The surface of the cell division protein ZapA that this antibody Fv covers is mostly helical. Acidic and basic side chains lie among exposed leucines and a loop phenylalanine, so a binder has both charge and hydrophobic shape to match.

Target sequence: MSLHSQSINVVNILGTEYSLKAPEGEEQTLSQAAHMLNVALSETKRKFPTLIGDKLLVLAALNLCSRQIELQREHQRTLEQTQAKVDAAVDAIARTLGEP

Starting binder: VH: EVQLVESGGGLVQPGGSLRLSCAASGFTFSHYDMNWVRQAPGKGLEWVGEIITMLSLTTTHYAESVKGRFTISRDDSKNSLYLQMNSLKTEDTAVYYCARGGDYLSTDSELRNGMDPWGQGTTVTVSS VL: DIVMTQTPLSLSVTPGQPASISCKSSQSLLLDGAVTYLNWVLQKPGQSPQRLIYEVSNRSSGVPDRFSGSGSGTDFTLKISRVEAEDVGVYYCMQSGKGTTFGQGTKLEIK

Predicted complex (target, then binder):
């Protein structure tokens, strides 16, 4: 039997408590995500004080999603650059050994 | 290496105009809010204003002492921050610093917090 | 606007001795409850400012561990456990939770 006990995690987002079940071993990830969301919402509200309700949430969520996409693109570019550097290093070693 | 370099300071008469620039390097400029802070001779630090960008939305905030006279702008394609100063007064005489604000979406709390780093400053003297 | 008040405004310390600087805000810096944006900045003679402490108690990278920050609400403190000659300069507290405002500065000198 592989049933796992999941604890209820209470997170506070803009003064509202949410009771959530985290997958086993992901309790700290949920807490960190809730903190990041709170910071993003608080900063969006502070910087754009006329945004309220759903518009505030949508702007904060879009900004987070946009950053996620950007980070994924940067990660892919870094992998490609690292592969190119490895290939160049291999070629340089081959030439140093004097081989055609 | 993260660097900020101000330029464009000089001597100007009261009522004149001056435009300062801040060149940024070593970080993703578009992710960060940016600030201008000034320091009059022998005095403490005074915040001048900030420019904030979230997606396509850009907003600025100013200290009351400069509101209506100063305009902050940025060009993310050139990694540059600007301060347009109009209707200058003798009390605007100061060293002007640019300072990097926070990237509030960073997972690193150090980068979410602003006023790090600061540039070397550029001097504006408003005198008849 | 939130007024930041530092005490003392001037401090003369024998090398190796501790120093403490107080910063009080005119309003609680817990207004939004998510983050307390209380920073400490040092300006050494002839240099531009540098951030020492962010979010009340976190040292910026490269800042020696003899610097520590504490406090909450309206009352904040910067402590230097053992003052060294390179610590001379003017220390500013600042808040950026509601606008941005600096304290008046505290000049630290070695006697």
């Amino acid at each position: 039997m592989s049933l796992h006990s999941q604890s209820i995690n209470v997170v506070n987002i803009l003064g509202t408590e949410y009771s959530l079940k985290a997958p086993e071993g992901e309790e700290q990830t949920l807490s960190q995500a809730a903190h990041m969301l709170n910071v993003a919402l608080s900063e969006t509200k502070r910087k754009f004080p006329t945004l309220i309700g759903d518009k505030l949430l949508v702007l904060a969520a879009l900004n987070l999603c946009s950053r996620q996409i950007e980070l994924q693109r940067e990660h892919q570019r870094t992998l490609e650059q690292t592969q190119a550097k490895v290939d160049a290093a291999v070629d340089a070693i081959a030439r140093t050994l004097g081989e055609p | 290496e993260v660097q900020l370099v101000e330029s464009g300071g000089g001597l100007v008469q009261p009522g004149g105009s001056l435009r300062l620039s801040c060149a940024a390097s070593g970080f993703t400029f578009s992710h960060y809010d940016m600030n201008w802070v000034r320091q009059a001779p022998g005095k403490g630090l005074e915040w001048v204003g900030e420019i904030i960008t979230m997606l396509s939305l850009t907003t600025t905030h100013y200290a009351e002492s400069v509101k209506g006279r100063f305009t902050i702008s940025r060009d993310d394609s050139k990694n540059s921050l600007y301060l347009q100063m109009n209707s200058l007064k003798t009390e605007d005489t100061a060293v002007y610093y640019c300072a990097r604000g926070g990237d509030y979406l960073s997972t690193d709390s150090e980068l979410r917090n602003g006023m790090d780093p600061w540039g070397q400053g550029t001097t504006v003297t408003v005198s008849s | 606007d939130i007024v930041m008040t530092q005490t003392p405004l001037s401090l003369s310390v024998t090398p190796g001795q501790p120093a403490s600087i107080s910063c009080k805000s005119s309003q609680s810096l817990l207004l939004d409850g998510a983050v307390t944006y209380l920073n400490w900045v040092l300006q050494k003679p002839g240099q531009s400012p540098q951030r020492l402490i962010y979010e009340v108690s976190n040292r910026s990278s490269g800042v020696p561990d003899r610097f520590s920050g504490s406090g909450s609400g309206t009352d904040f403190t910067l402590k230097i456990s053992r003052v060294e000659a390179e610590d001379v300069g003017v220390y500013y507290c600042m808040q950026s939770g509601k606008g941005t405002t600096f304290g008046q500065g505290t000049k630290l000198e070695i006697k």

Numbering runs sequentially along each chain, not by an antibody scheme. All structures and outcomes here are computed from predicted interfaces, not measured. Each step is compared with the parent, the best design up to that point.

The first step pairs heavy-chain L105->F with T107->Y in CDR-H3, and predicted binding stays about level. Position 105 keeps target N63 but trades L64 and R67 for S66, while position 107 moves from target M36 to E70, L71 and E74. Heavy-chain H31 loses its contacts, so gains and losses may cancel. The parent stays.

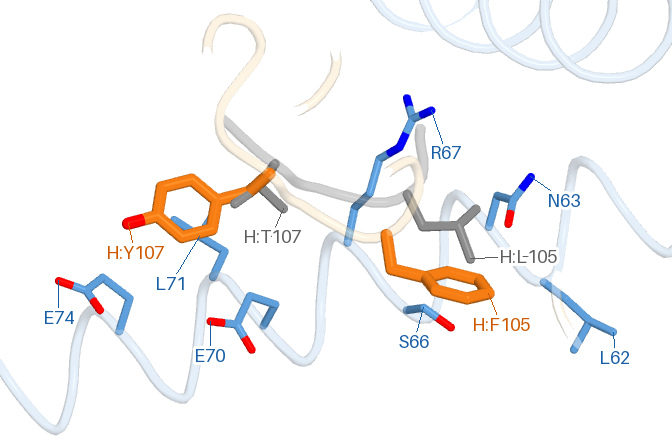
Heavy-chain L105->F and T107->Y near target N63, S66, E70 and L71, with the old binder laid onto the new pose, old side chains gray, new ones orange and target residues blue. The close-ups each come from a single predicted structure, whose polar contacts are dashed; the discussion ignores those that don't recur across predictions.

If the binder takes on heavy-chain H31->K, its engagement is predicted to suffer. This CDR-H1 histidine rests against target R67 and hydrogen-bonds to E70. The lysine variant cannot be placed reliably, so no contacts explain the drop.

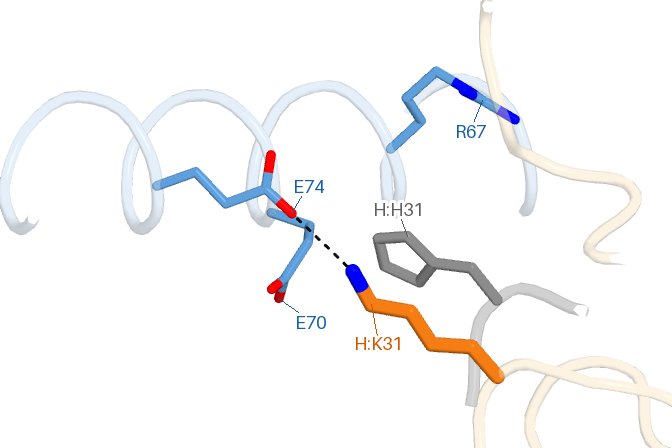
Heavy-chain H31->K with target R67, E70 and E74.

The sequence containing heavy-chain M54->N is expected to bind about as tightly as the parent, which is retained. This CDR-H2 position keeps target F48, loses T44 and gains a hydrogen bond to N63. A polar contact apparently makes up for lost packing.

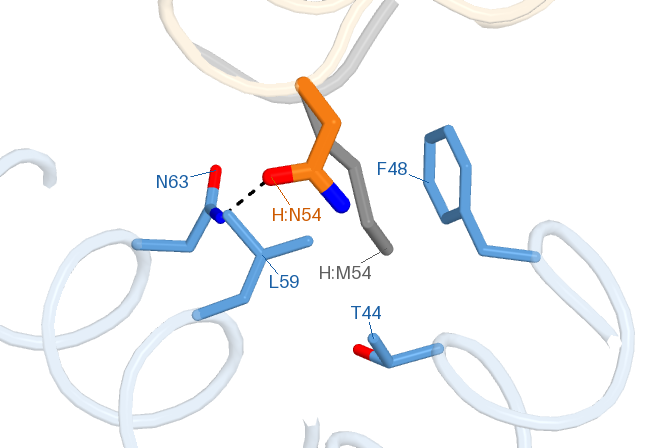
Heavy-chain M54->N with target T44, F48, L59 and N63.

With light-chain D32->T and A34->T in CDR-L1, the modelled binder roughly matches the parent. Position 32 exchanges a hydrogen bond to target S42 for contact with L14, and position 34 gives up only glancing contacts. Neither substitution is kept.

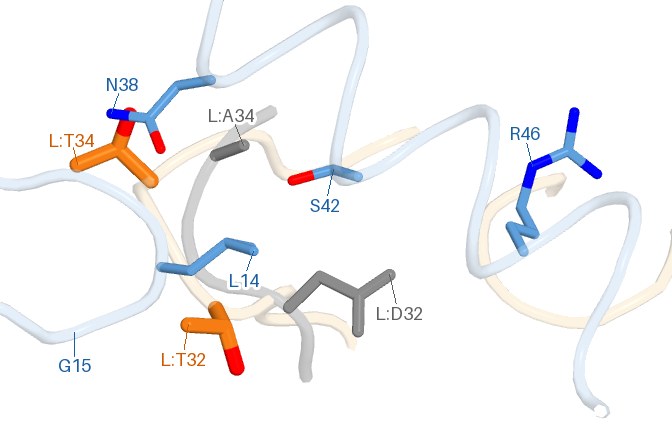
Light-chain D32->T and A34->T with target L14, N38 and S42.

Put simply, heavy-chain Y104->K loosens predicted binding. The CDR-H3 tyrosine lies against target E43 and K47. Lysine removes that broad ring and might repel K47, but with no trustworthy pose for the variant, this remains a guess.

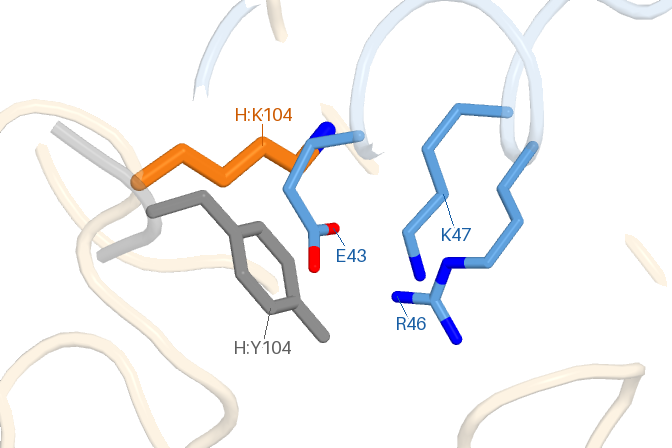
Heavy-chain Y104->K with target E43, R46 and K47.

For light-chain Y37->H, predicted binding shows no clear shift. Histidine loses this CDR-L1 tyrosine's packing against target E43 but keeps a hydrogen bond to it, suggesting that a smaller polar ring can serve. The tyrosine stays.

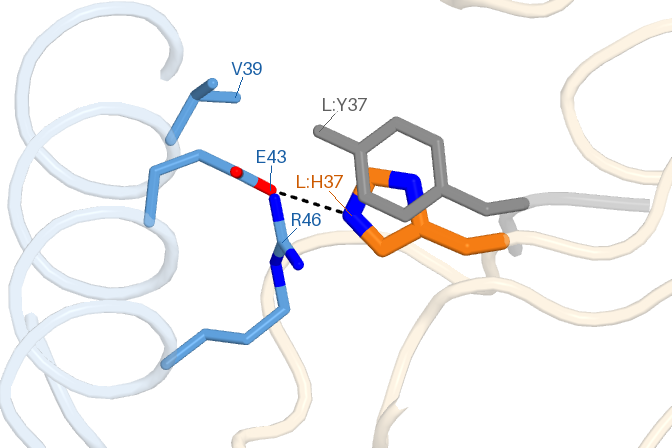
Light-chain Y37->H with target V39, E43 and R46.

If CDR-H3 takes on heavy-chain R112->D, engagement is expected to be preserved. Arginine only grazes target H35 and V39. Aspartate forms a salt bridge with target R67 but also approaches E43, so attraction and repulsion may offset each other. The starting design remains the parent.

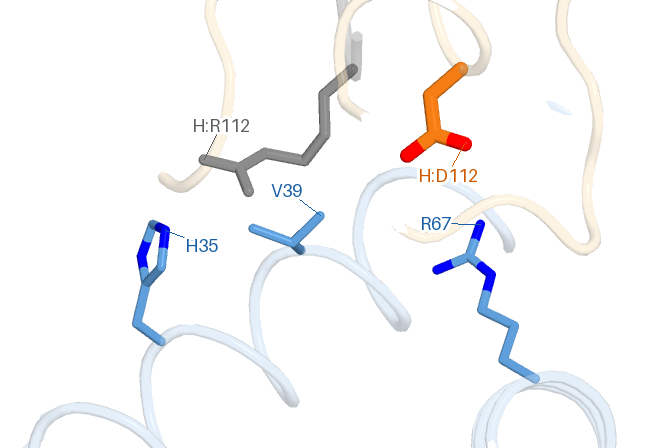
Heavy-chain R112->D with target H35, V39 and R67.

The sequence containing heavy-chain H31->R is predicted to bind more tightly and becomes the parent. A salt bridge to target E70 replaces histidine's hydrogen bond and its contact with R67. Elsewhere, heavy-chain M54 and L55 gain packing, heavy-chain Y104 trades packing for a backbone hydrogen bond to target R67, and heavy-chain D103 loses its salt bridge. Since lysine fares worse here, arginine's reach and forked guanidinium group probably matter beyond charge alone.

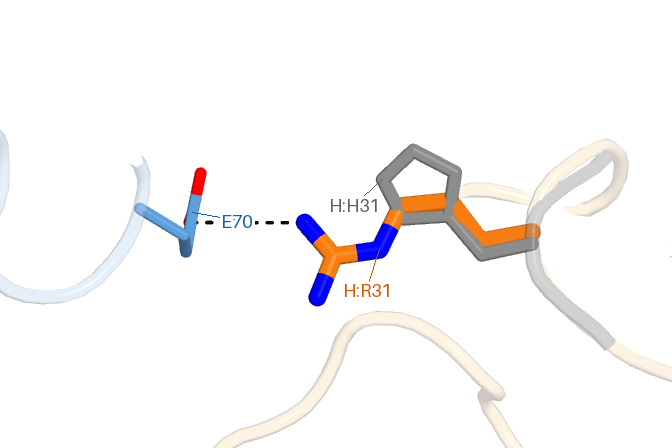
Heavy-chain H31->R with target E70, the old binder laid onto the new pose.

With heavy-chain I52->V in CDR-H2, the binder is computed to outbind the parent, and valine is carried forward. Both side chains touch target K47, and the only other contact changes are losses, so the contacts do not explain the gain.

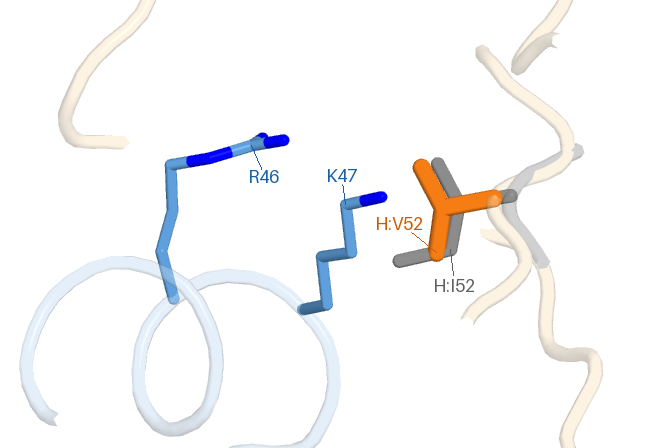
Heavy-chain I52->V with target R46 and K47.

Heavy-chain D33->N makes the modelled binder stick far less tightly. In the parent, this CDR-H1 aspartate forms salt bridges with target R46 and K47, whereas asparagine holds no stable contact. Heavy-chain E50 also switches from target R46 to K47. Because aspartate and asparagine are nearly the same size, the lost charge is the likely cause.

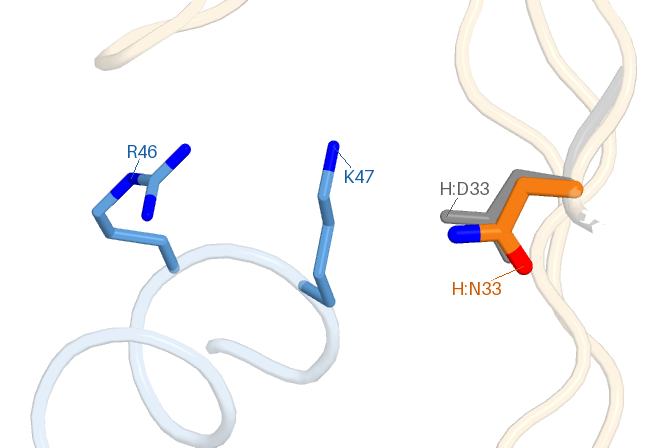
Heavy-chain D33->N with target R46 and K47.

For heavy-chain T107->D with R112->I, predicted binding holds about steady. Position 107 keeps target L71 but leaves R67. Isoleucine rests against target E43, giving up arginine's salt bridge there but also its like-charge approach to R67, plausibly an even trade. The parent is unchanged.

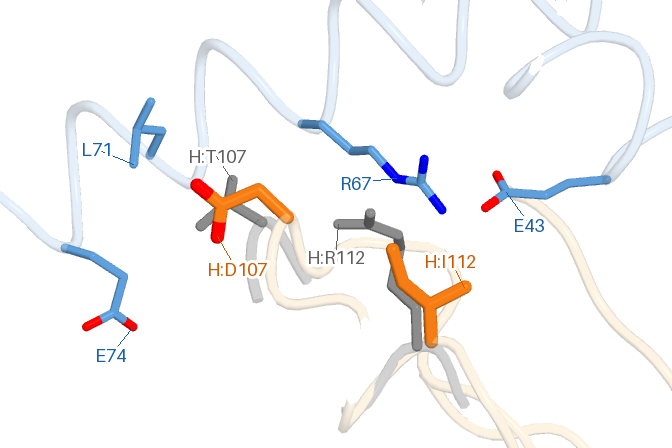
Heavy-chain T107->D and R112->I with target E43, R67, L71 and E74.

If the binder takes on heavy-chain L105->Y, its engagement is expected to weaken. Leucine now lies against target S66 and E70, while tyrosine retains only S66. The larger ring may fit this stretch of helix less well, although phenylalanine is tolerated in the earlier paired step.

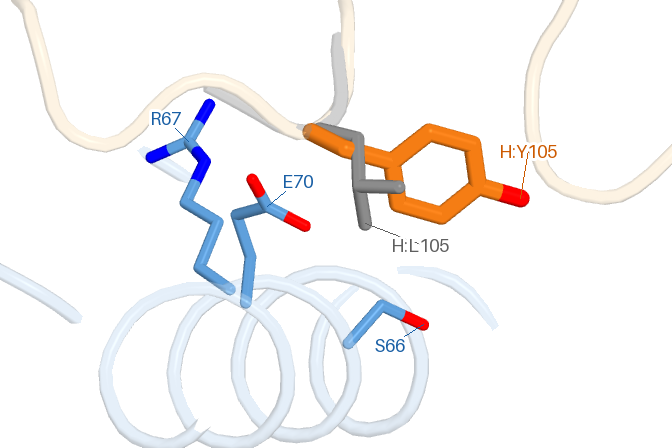
Heavy-chain L105->Y with target S66, R67 and E70.

The sequence containing light-chain A34->R is predicted to bind far more loosely. Alanine nestles against target N38 and V39, but arginine finds no lasting partner, and light-chain D32 loses its salt bridge to target K45. Given that threonine is tolerated in an earlier pair, a long, charged side chain may be more than this spot can accommodate.

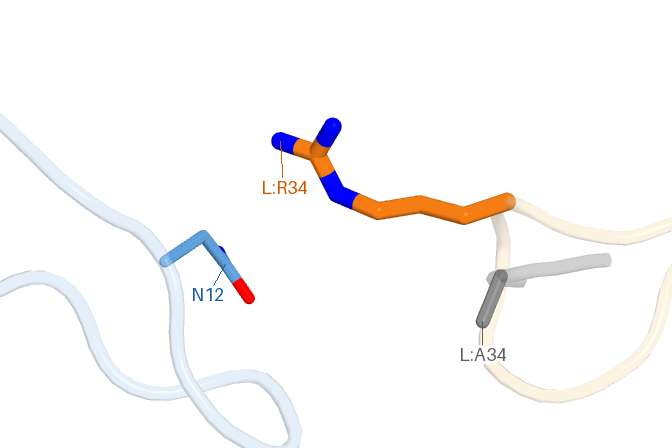
Light-chain A34->R with target N12, the old binder laid onto the new pose.

With light-chain D32->F and G97->L in place, the binder is predicted to outbind the parent, and both are kept. Phenylalanine gives up a hydrogen bond to target S42 and the salt bridge to K45, but spreads across L14, L41, S42, K45 and L56. Neighboring light-chain L31 gains contacts too. Position 97, in CDR-L3, only brushes target R46 before and after. Covering the hydrophobic patch is a plausible explanation, though neither substitution is tested alone.

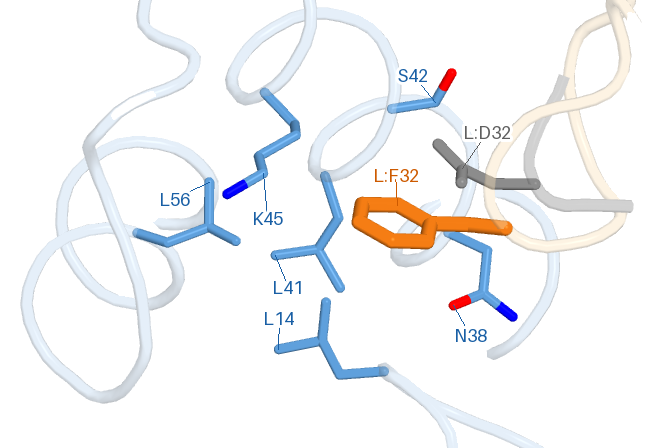
Light-chain D32->F with target L14, L41, S42, K45 and L56.

For light-chain V35->F with S96->D, predicted binding moves downward. The CDR-L1 valine sits snugly against target V39 and S42, which phenylalanine merely skims. Position 96 keeps its backbone hydrogen bond to target R46, but heavy-chain D33 loses its salt bridge to that arginine. Either substitution could be responsible.

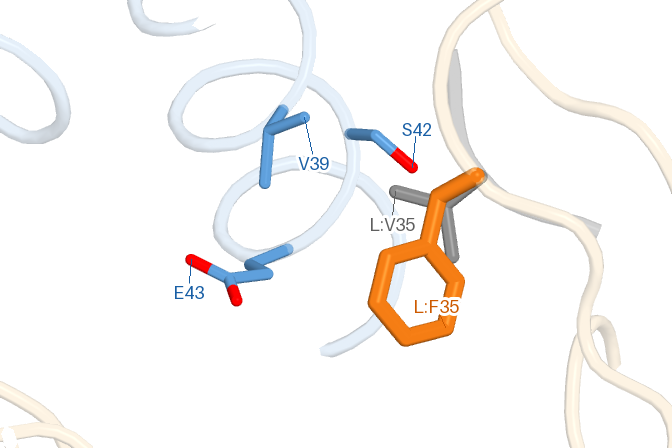
Light-chain V35->F with target V39, S42 and E43.

If the binder takes on light-chain Y37->D, its modelled engagement is impaired. Tyrosine now hydrogen-bonds to target S42 and the E43 backbone and leans on R46, whereas aspartate hardly reaches R46. Light-chain V35 also loses its packing. Considering histidine's earlier result, aspartate may be too short, or poorly suited to sit near the acidic target E43.

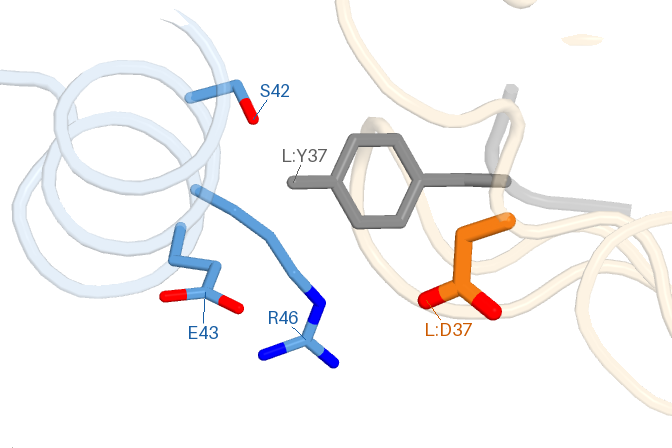
Light-chain Y37->D with target S42, E43 and R46.

The best design overall carries heavy-chain H31->R and I52->V with light-chain D32->F and G97->L. It is predicted to bind far better than the start, with moderate confidence in the modelled interface.

Final binder: VH: EVQLVESGGGLVQPGGSLRLSCAASGFTFSRYDMNWVRQAPGKGLEWVGEIVTMLSLTTTHYAESVKGRFTISRDDSKNSLYLQMNSLKTEDTAVYYCARGGDYLSTDSELRNGMDPWGQGTTVTVSS VL: DIVMTQTPLSLSVTPGQPASISCKSSQSLLLFGAVTYLNWVLQKPGQSPQRLIYEVSNRSSGVPDRFSGSGSGTDFTLKISRVEAEDVGVYYCMQSLKGTTFGQGTKLEIK

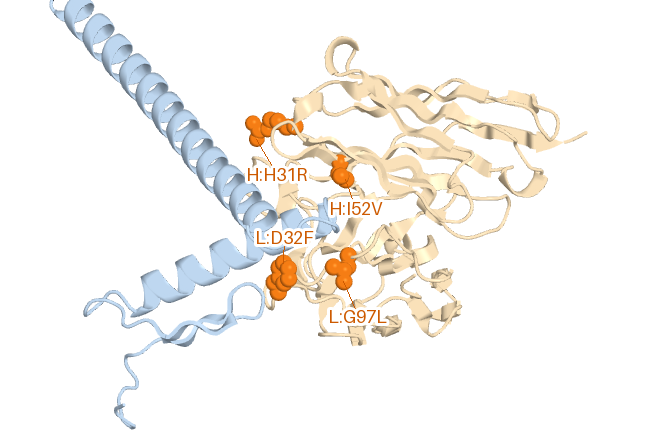
The whole final complex, with the target pale blue, the binder pale orange and side chains that differ from the start as orange spheres.

Against ZapA, the predictions favor matched charges on the heavy chain: arginine at 31 for target E70, and aspartate at 33 for target R46 and K47. They prefer valine to isoleucine at heavy-chain 52, while heavy-chain M54, L55 and L57 cover target F48, L59 and L62. Heavy-chain Y104 and L105 follow the target helix from N63 to E70, and heavy-chain 54, 107 and 112 tolerate the changes tried.

On the light chain, they favor phenylalanine at 32 over the target's leucine patch (tested only alongside leucine at 97), compact side chains at 34 and probably 35, and a hydrogen-bonding ring at 37. They argue against lysine at heavy-chain 31 or 104, tyrosine at heavy-chain 105 and aspartate at light-chain 37, and most strongly against neutralizing heavy-chain D33 or placing arginine at light-chain 34.